Shaping an antibody Fv against the MgtE N-terminal domain

An isoleucine on a helix, followed closely by a cluster of positive side chains, marks this site on the magnesium transporter MgtE N-terminal domain-containing protein of Vibrio diabolicus.

Target sequence: MMIDSSQLQINRKVPHLLAEIIKAIESTEDLGFLKDYQEAQIANILESVNITYRKRVIEAVPPEKYWTVLNLLRYDTAKHIHQSLNKELQHERLAYITDSELIIFCRLSTDRVCG

Starting antibody Fv: VH: DVQLQESGPSLVKPSQTLSLTCSVTGDSISSNNWSWIRKFPGNRLEYMGFVNGLGFTNYNPSLKSRISITRDTSKNQYYLDLNSVTTEDTATYYCANDFMDYWGQGTLVTVSA VL: DIVLTQSPATLSVTPGNSVSLSCRASQSIDNDLHWYQQKSHESPRLLIKYADQLDSGIPSRFSGSGSGTDFTLSINSVETEDFGMYFCQQTYSVSLTFGGGTKLEIK

Backbone model:
């Protein structure tokens, strides 16, 4: 399968996004600019940053995009991200989950929502 | 199943460079973040830094002038270089994954004339 | 750097009794606090992540609580295999730090 030019462009922009995220976190700026990035770009960043930046990034992702981003991650990354949120934030994000996402989440999780 | 194994010299002389290898099996180093941690005599743990799957690094500021963490994706290994060591760098060195739920067995490095 | 102060430095306990270990942060770190066990001649073992999330395979007699600056690791009915060192670690700052440790030993 040949990588198309849009995939190459996304891969090249990950270092730029990482630099913007590091700069914003170190300057105590909000991460509102994440709304302008594709879920796949955000997911690539979440796999590339350490635990400190990962939590700050995921907390800034709009709740309606949360499960799409998580489904693009490795299982261990997605699990740790969800566990890092406090219960209020977890419950807020669960309101946006689809039935198919819930099945995937519950197969890999022991969260109480899974019964 | 992810496994990490440290290797390298157990004795290094002052002013030399301490060089260690972490060999990873059960995961690709290009798809995760990898750390070095050390434990001094007296049970004090120190986070040293990480390298990610794209080659970006972040280092403990106290070590920033002396440390380098690099990788070789073809060998599935990542490395620690610590320059200009002193006897105060004597410690057990561990490699670990990003979430620090997988650790190597640790390797004691003694810095002594 | 964020300083994590663990107390007590040493805790002597008779097996079967319960204990609590304290970790105090020099500033608020939300829930970005993790607990590790390290027995003699072994690597650290993650017990609790994000203050209160038990890691996979860790016995349910271990639990964590706290947020902000004050955190507690509790061991209900200590077993002989629980003796060793316990460390807290924060990931709130990019300069990750560990506490000085608490040694849990047989009374």
């Amino acid at each position: 399968m040949m990588i198309d030019s849009s995939q190459l462009q996304i891969n090249r922009k990950v270092p730029h996004l990482l630099a913007e995220i590091i700069k914003a976190i170190e300057s105590t700026e909000d991460l509102g600019f994440l709304k302008d990035y594709q879920e796949a770009q955000i997911a690539n960043i979440l796999e590339s940053v350490n635990i400190t930046y990962r939590k700050r990034v995921i907390e800034a992702v709009p709740p309606e995009k949360y499960w799409t981003v998580l489904n693009l991650l490795r299982y261990d990354t997605a699990k740790h991200i969800h566990q890092s949120l406090n219960k209020e934030l977890q419950h807020e994000r669960l309101a946006y989950i689809t039935d198919s996402e819930l099945i995937i989440f519950c197969r890999l999780s022991t969260d109480r929502v899974c019964g | 199943d992810v496994q990490l194994q440290e290797s390298g010299p157990s004795l290094v002389k002052p002013s030399q460079t301490l060089s260690l290898t972490c060999s990873v099996t059960g995961d690709s180093i290009s798809s995760n973040n990898w750390s070095w941690i050390r434990k001094f005599p007296g049970n004090r743990l120190e986070y040293m830094g990480f390298v990610n799957g794209l080659g970006f690094t972040n280092y403990n500021p106290s070590l920033k002038s002396r440390i380098s963490i690099t990788r070789d994706t073809s060998k599935n290994q990542y490395y620690l270089d610590l320059n200009s060591v002193t006897t105060e760098d004597t410690a057990t060195y561990y490699c670990a994954n990003d979430f620090m739920d997988y650790w190597g067995q640790g390797t004691l490095v003694t810095v002594s004339a | 750097d964020i300083v994590l102060t663990q107390s007590p430095a040493t805790l002597s306990v008779t097996p079967g009794n319960s204990v609590s270990l304290s970790c105090r942060a020099s500033q608020s770190i939300d829930n970005d606090l993790h607990w590790y066990q390290q027995k003699s001649h072994e690597s650290p073992r993650l017990l609790i992540k994000y203050a209160d999330q038990l890691d996979s395979g860790i016995p349910s007699r271990f639990s964590g609580s706290g947020s902000g600056t004050d955190f507690t690791l509790s061991i209900n009915s200590v077993e002989t295999e629980d003796f060793g060192m316990y460390f807290c670690q924060q990931t709130y700052s990019v300069s990750l730090t560990f506490g000085g440790g608490t040694k849990l030993e047989i009374k």

Nothing here is measured in a lab: the structures and the effect of every replacement are computed. Numbering is sequential along each chain. Binder residues are marked heavy or light, and all others belong to the target. Each round is compared with the parent, the best design so far.

What does light Q53I do in CDR-L2? Predicted affinity increases, and the replacement is kept. Glutamine only grazes target Gln83, whereas isoleucine rests against it. A branched hydrocarbon probably suits the carbon stem of Gln83 better than a flexible amide does.

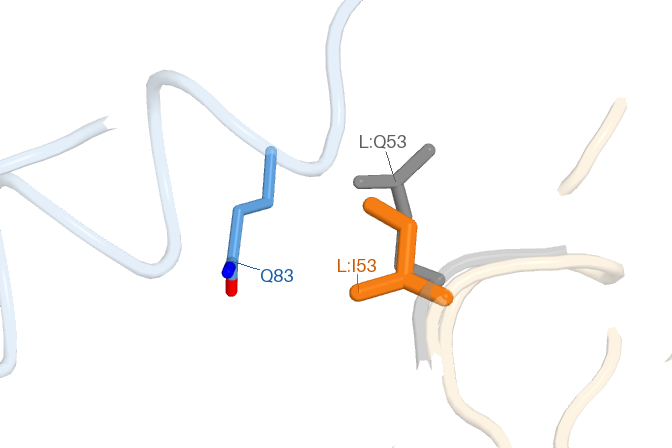
Light Q53I beside target Gln83, with the old side chain gray, the new one orange and the target blue. Only one of the repeated predictions is pictured each time, with dashes for its possible hydrogen bonds; the text counts only contacts that most of the models share.

How does light T91S fare in CDR-L3? Predicted binding is about the same, so the parent stays. Both residues touch target Ile51 and hydrogen-bond to Thr52 through their backbone, which needs no side-chain methyl. Light Tyr50 loses contact with Ile51 at no evident cost.

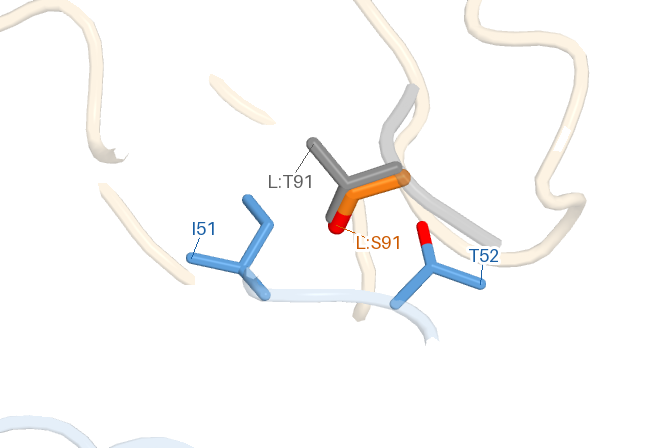
Light T91S with target Ile51 and Thr52.

What comes of heavy F56L in CDR-H2? Predicted affinity holds level, and phenylalanine stays. Leucine meets target Leu18 as the ring does, suggesting that this hydrophobic contact does not require an aromatic residue.

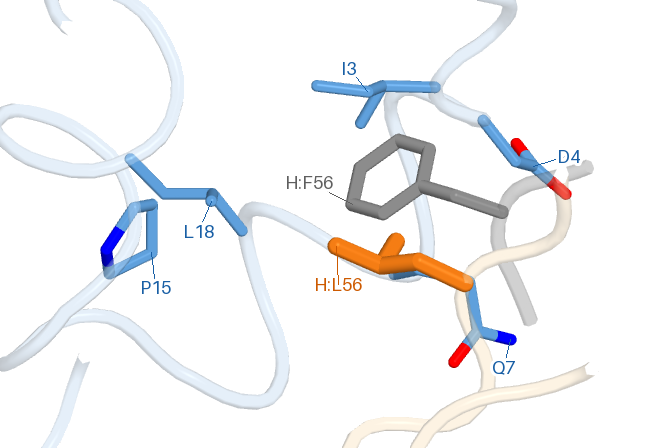
Heavy F56L near target Pro15 and Leu18.

And heavy L54E, in the same loop? Predicted binding hardly changes, and the parent stands. Leucine brushes target Val14 and Ser48, while glutamate brushes only Val14. Contacts appear elsewhere, including hydrogen bonds from heavy Tyr47 to target Asn50 and heavy Asn58 to target Tyr53, but bring no net benefit.

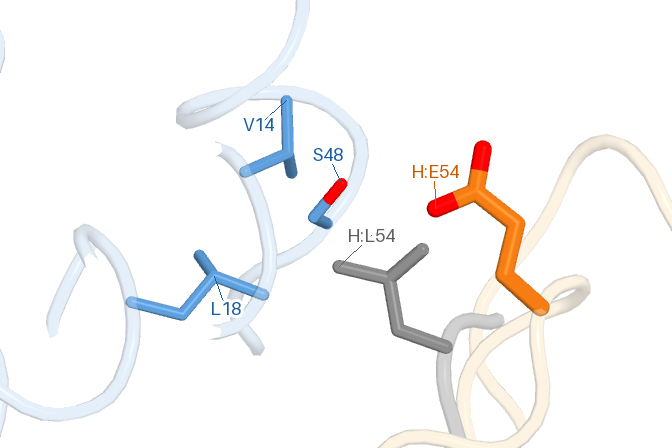
Heavy L54E with target Val14, Leu18 and Ser48.

What about heavy L54P? Predicted affinity is again similar, and leucine remains. Proline gives up the faint contacts with target Val14 and Ser48 and makes no lasting ones, so the leucine seems to contribute little.

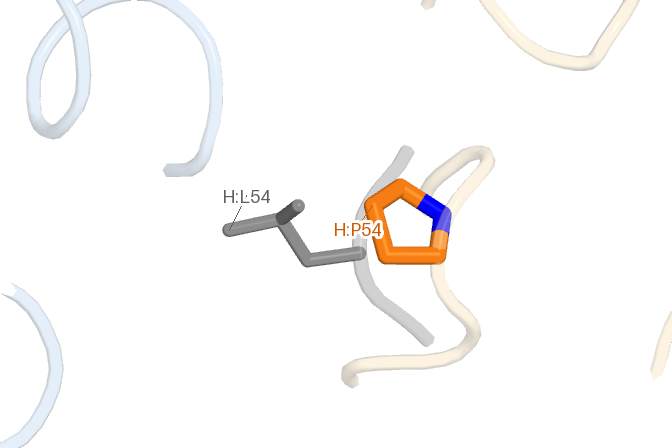
Heavy L54P, with the old binder laid onto the new pose.

What happens with light Y92R in CDR-L3? Predicted binding is stronger, and this becomes the parent. Arginine preserves the backbone hydrogen bond to target Arg56 and adds a salt bridge to Glu59. That pairing plausibly outweighs its closeness to the positive Lys55 and Arg56. Light Asp32 lies less snugly against Lys55 but retains their salt bridge.

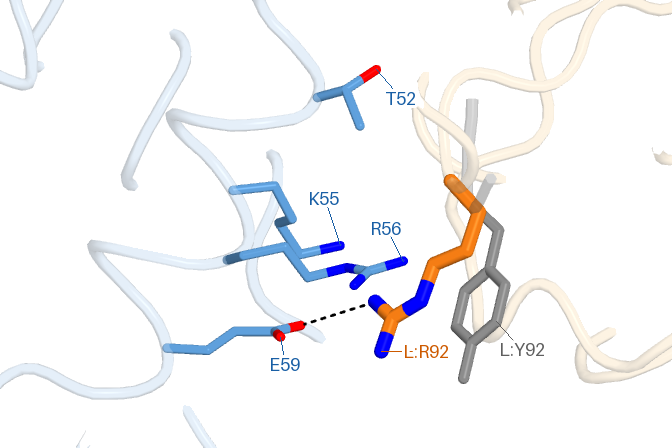
Light Y92R among target Thr52, Lys55, Arg56 and Glu59.

How does heavy N33I + light D32L turn out, in CDR-H1 and CDR-L1? Predicted affinity decreases sharply, and both are dropped. In the parent, heavy Asn33 hydrogen-bonds to the backbone of target Val49, and light Asp32 pairs with Lys55. Neither hydrocarbon side chain can make such bonds, and leaving Lys55 without its partner may be costly. The variant cannot be placed reliably on the target, however, and neither replacement can be blamed alone.

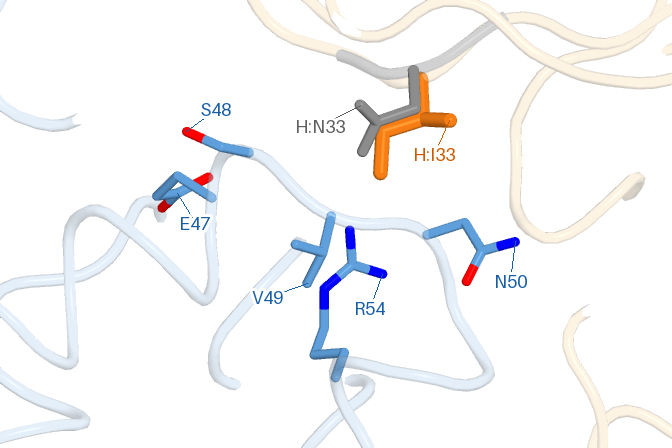
Heavy N33I laid onto the earlier design's pose, near target Ser48, Val49 and Asn50.

What follows from heavy F50L + heavy F99Y, in CDR-H2 and CDR-H3? Predicted binding is essentially unchanged, so neither is adopted. Leucine maintains the contact with target Asn50. Tyrosine still meets His80, but trades Asp76 for Ile51 and Arg54, hydrogen-bonding to the latter. Meanwhile heavy Asn52 loses its packing against target Ser48, and the exchanges appear to balance.

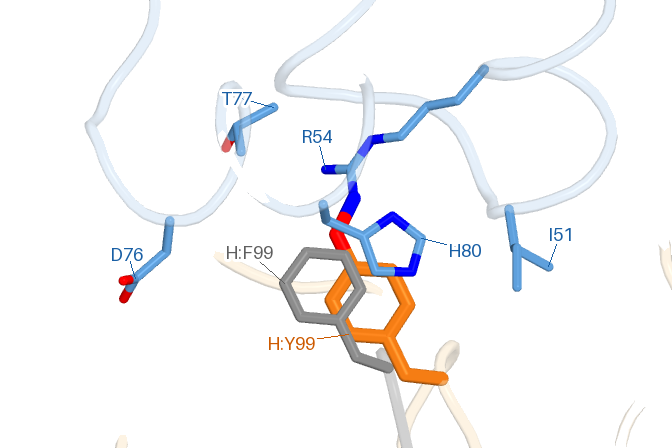
Heavy F99Y with target Ile51, Arg54, Asp76 and His80.

What is the effect of heavy D98N + light R92E, in CDR-H3 and CDR-L3? Predicted binding is far weaker, and the parent stays. Heavy Asn98 hydrogen-bonds to the backbone of target Val49 and Ile51 but lacks aspartate's salt bridge to Arg54. Light Glu92 pairs with Arg56 instead of Glu59. Losing the Arg54 bridge, putting an acid near Glu59, or both could explain the drop, which new contacts elsewhere do not offset.

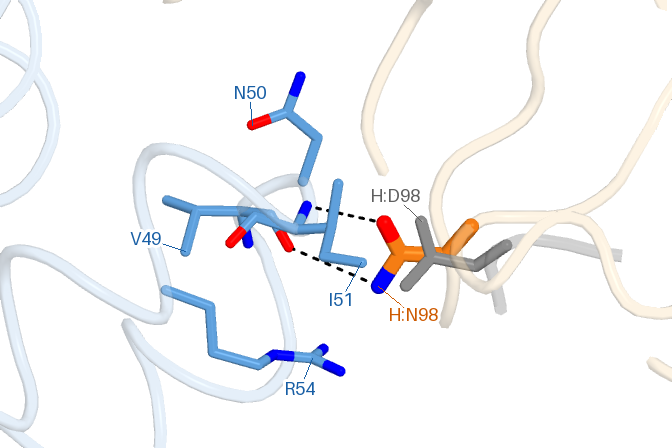
Heavy D98N with target Val49, Asn50, Ile51 and Arg54.

How does light T91S behave now that light Arg92 is its neighbor? Predicted affinity barely moves, and threonine stays. Serine again reproduces both the contact with target Ile51 and the backbone bond to Thr52.

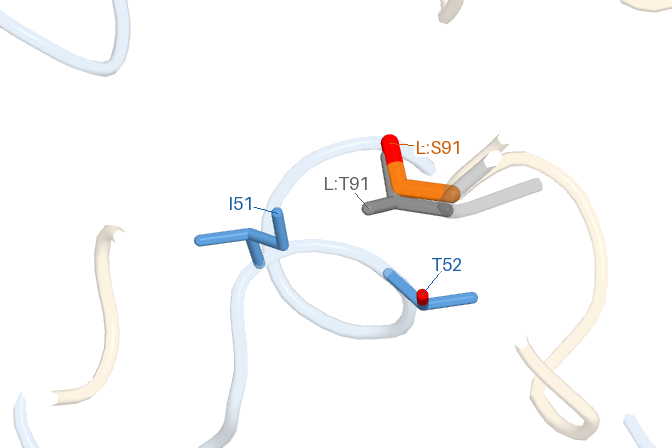
Light T91S beside target Ile51 and Thr52.

What does heavy F99Y do alone? Predicted binding is comparable, so phenylalanine remains. The ring keeps target His80 and exchanges Asp76 for contact and a hydrogen bond with Arg54. There seems to be room for a hydroxyl, though its bond may only repay the cost of leaving water.

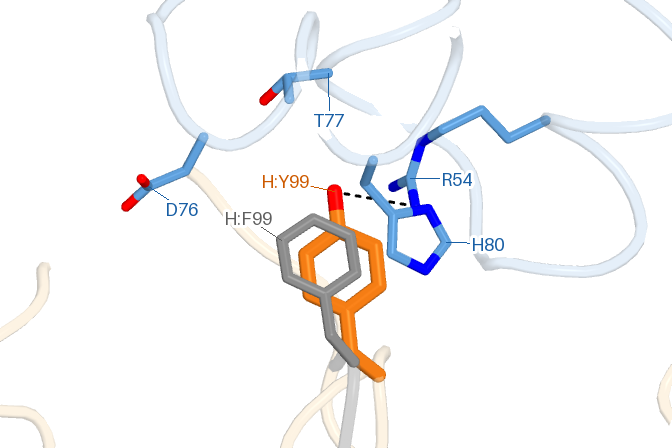
Heavy F99Y among target Arg54, Asp76, Thr77 and His80.

And heavy N32D in CDR-H1? Predicted affinity stays about level, and the replacement is set aside. Asparagine skims target Arg74, while aspartate finds no stable partner. Placing an opposite charge nearby does not guarantee a salt bridge.

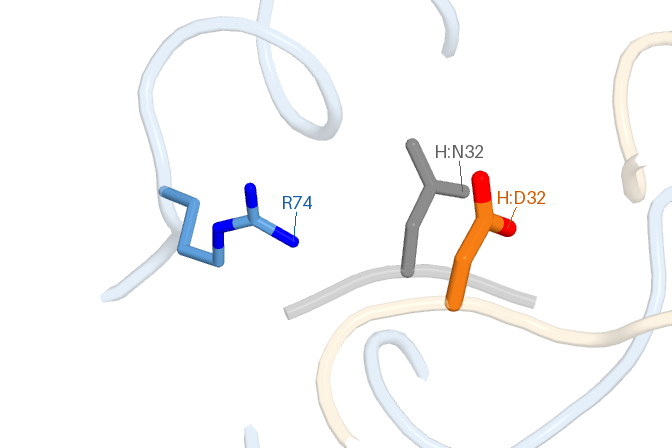
Heavy N32D with target Arg74.

What results from light N31R + light Y50W, in CDR-L1 and CDR-L2? Predicted binding is much the same, and the parent stands. Arginine gives up asparagine's hydrogen bond to target Lys55, bonds to the backbone of Gln83 as well as Ser84, and extends along Leu85 and Asn86. Tryptophan adds Lys55, His80 and Gln83 to tyrosine's contacts with Ile51 and Ser84. Heavy Ser31 loses its backbone bond to Arg74, so lost bonds may cancel the broader coverage.

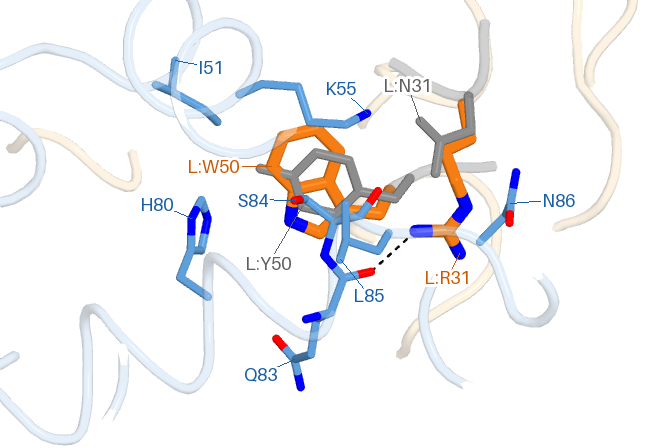
Light N31R + light Y50W with target Ile51, Lys55, His80, Gln83 and Ser84.

How does heavy N33V + heavy L54D fare, in CDR-H1 and CDR-H2? Predicted affinity increases, and both are carried forward. Valine exchanges asparagine's hydrogen bond to the target Val49 backbone for a close fit against Ser48, Val49 and Asn50. Aspartate loses leucine's faint touch on Ser48 and holds no contact. Elsewhere, heavy Tyr47 bonds to Asn50, heavy Phe50 reaches Val49 and heavy Asn58 bonds to Glu26. Better seating around valine is a plausible reason, but neither replacement is tested alone.

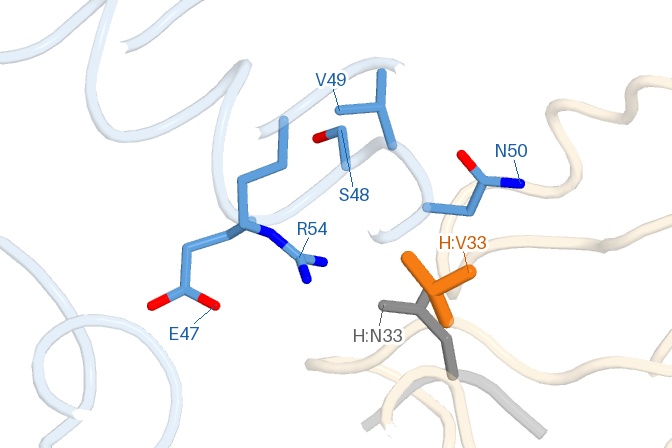
Heavy N33V with target Ser48, Val49 and Asn50.

What does light T91S do in this parent? Predicted binding shows no clear change, and threonine is retained. The contacts with target Ile51 and Thr52 persist. Heavy Asp54 gains a salt bridge to Lys13 while heavy Asp98 loses touch with Asn50 and Ile51, perhaps an even trade.

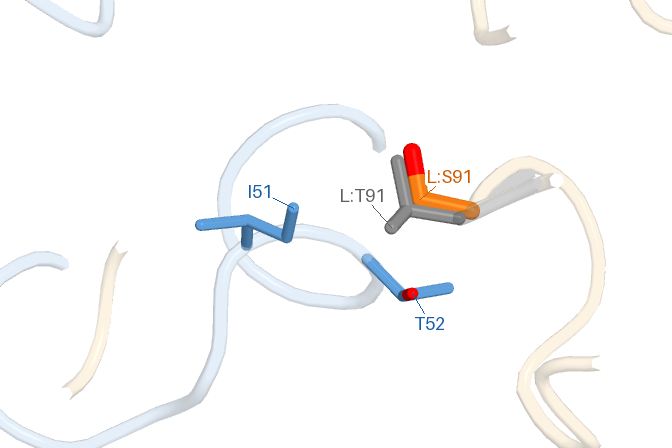
Light T91S next to target Ile51 and Thr52.

What about heavy N52H + light T91Y, in CDR-H2 and CDR-L3? Predicted affinity decreases, and the pair is discarded. Histidine still touches target Ser48, but its hydrogen bond moves from the backbone of Ser48 to that of Glu47. Tyrosine keeps threonine's contacts and also reaches Lys55. Heavy Asn58 and heavy Asp98 lose their bonds to Glu26 and Ile51 respectively, and light Asp32 ends up near the like-charged Glu59. Added bulk at either position may be nudging the interface out of register.

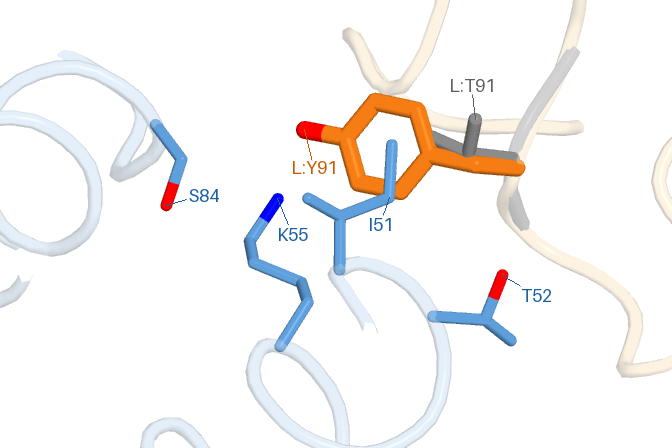
Light T91Y among target Ile51, Thr52, Lys55 and Ser84.

What comes of heavy S31I in CDR-H1? Predicted affinity is roughly unchanged, so serine stays. Isoleucine leans on target Arg74, which serine only grazes. Contacts with Thr77 and Lys13 appear elsewhere, but heavy Asp98 loses those with Asn50 and Ile51, possibly offsetting them.

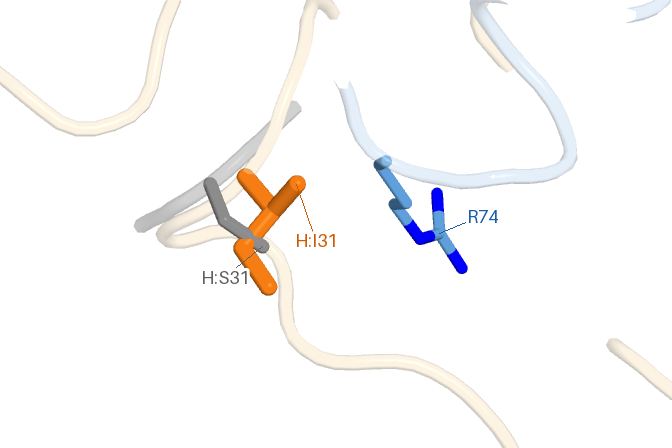
Heavy S31I beside target Arg74.

How does heavy N58W turn out in CDR-H2? Predicted binding remains similar, and the parent is kept. Asparagine hydrogen-bonds to target Glu26 and Tyr53, whereas tryptophan scarcely reaches Tyr53. Other contacts come and go, without explaining why losing those bonds costs so little.

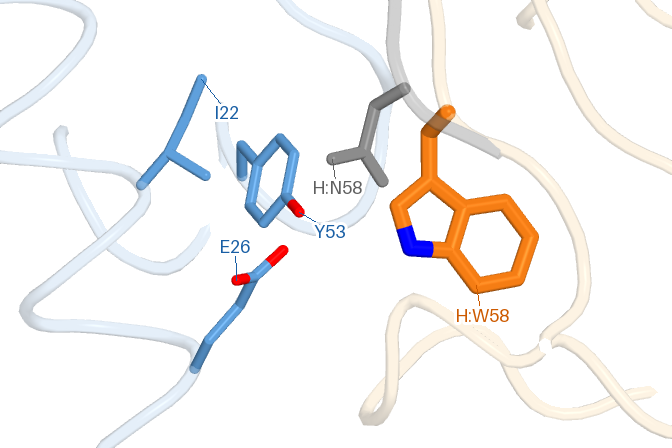
Heavy N58W with target Ile22, Glu26 and Tyr53.

The best design overall carries heavy N33V + heavy L54D + light Q53I + light Y92R. Its predicted binding is far stronger than that of the starting Fv, and its interface is modelled with confidence.

Final design: VH: DVQLQESGPSLVKPSQTLSLTCSVTGDSISSNVWSWIRKFPGNRLEYMGFVNGDGFTNYNPSLKSRISITRDTSKNQYYLDLNSVTTEDTATYYCANDFMDYWGQGTLVTVSA VL: DIVLTQSPATLSVTPGNSVSLSCRASQSIDNDLHWYQQKSHESPRLLIKYADILDSGIPSRFSGSGSGTDFTLSINSVETEDFGMYFCQQTRSVSLTFGGGTKLEIK

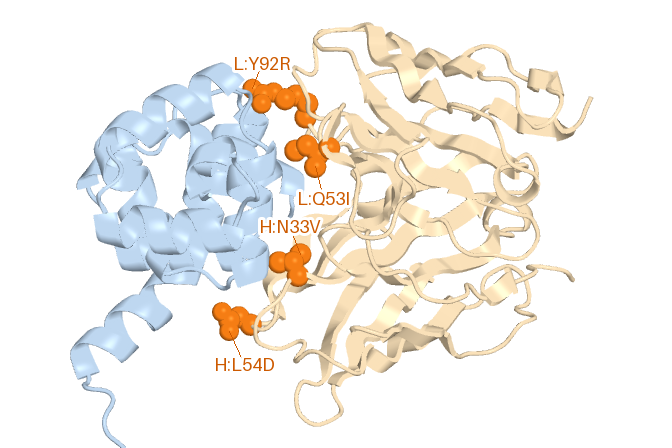
The whole final complex, with the target pale blue, the binder pale orange and side chains that differ from the start as orange spheres.

What does this target want from a binder? The predictions favor matched charges along the helix that carries target Ile51: heavy Asp98 for Arg54, light Asp32 for Lys55 and light Arg92 for Glu59. They also favor compact hydrophobic side chains, with light Ile53 against Gln83 and heavy Val33, introduced alongside heavy Asp54, against Ser48 to Asn50. A small residue at light 91 and an aromatic one at light 50 cover Ile51, while phenylalanine or tyrosine at heavy 99 meets His80. Leucine can stand in for phenylalanine at heavy 50 and 56, and heavy 54 tolerates very different side chains.

The predictions disfavor removing or reversing the central charges, and enlarging heavy 52 and light 91 together, though these warnings all rest on paired replacements. Extra contact around Arg74 or Leu85 brings no clear predicted gain.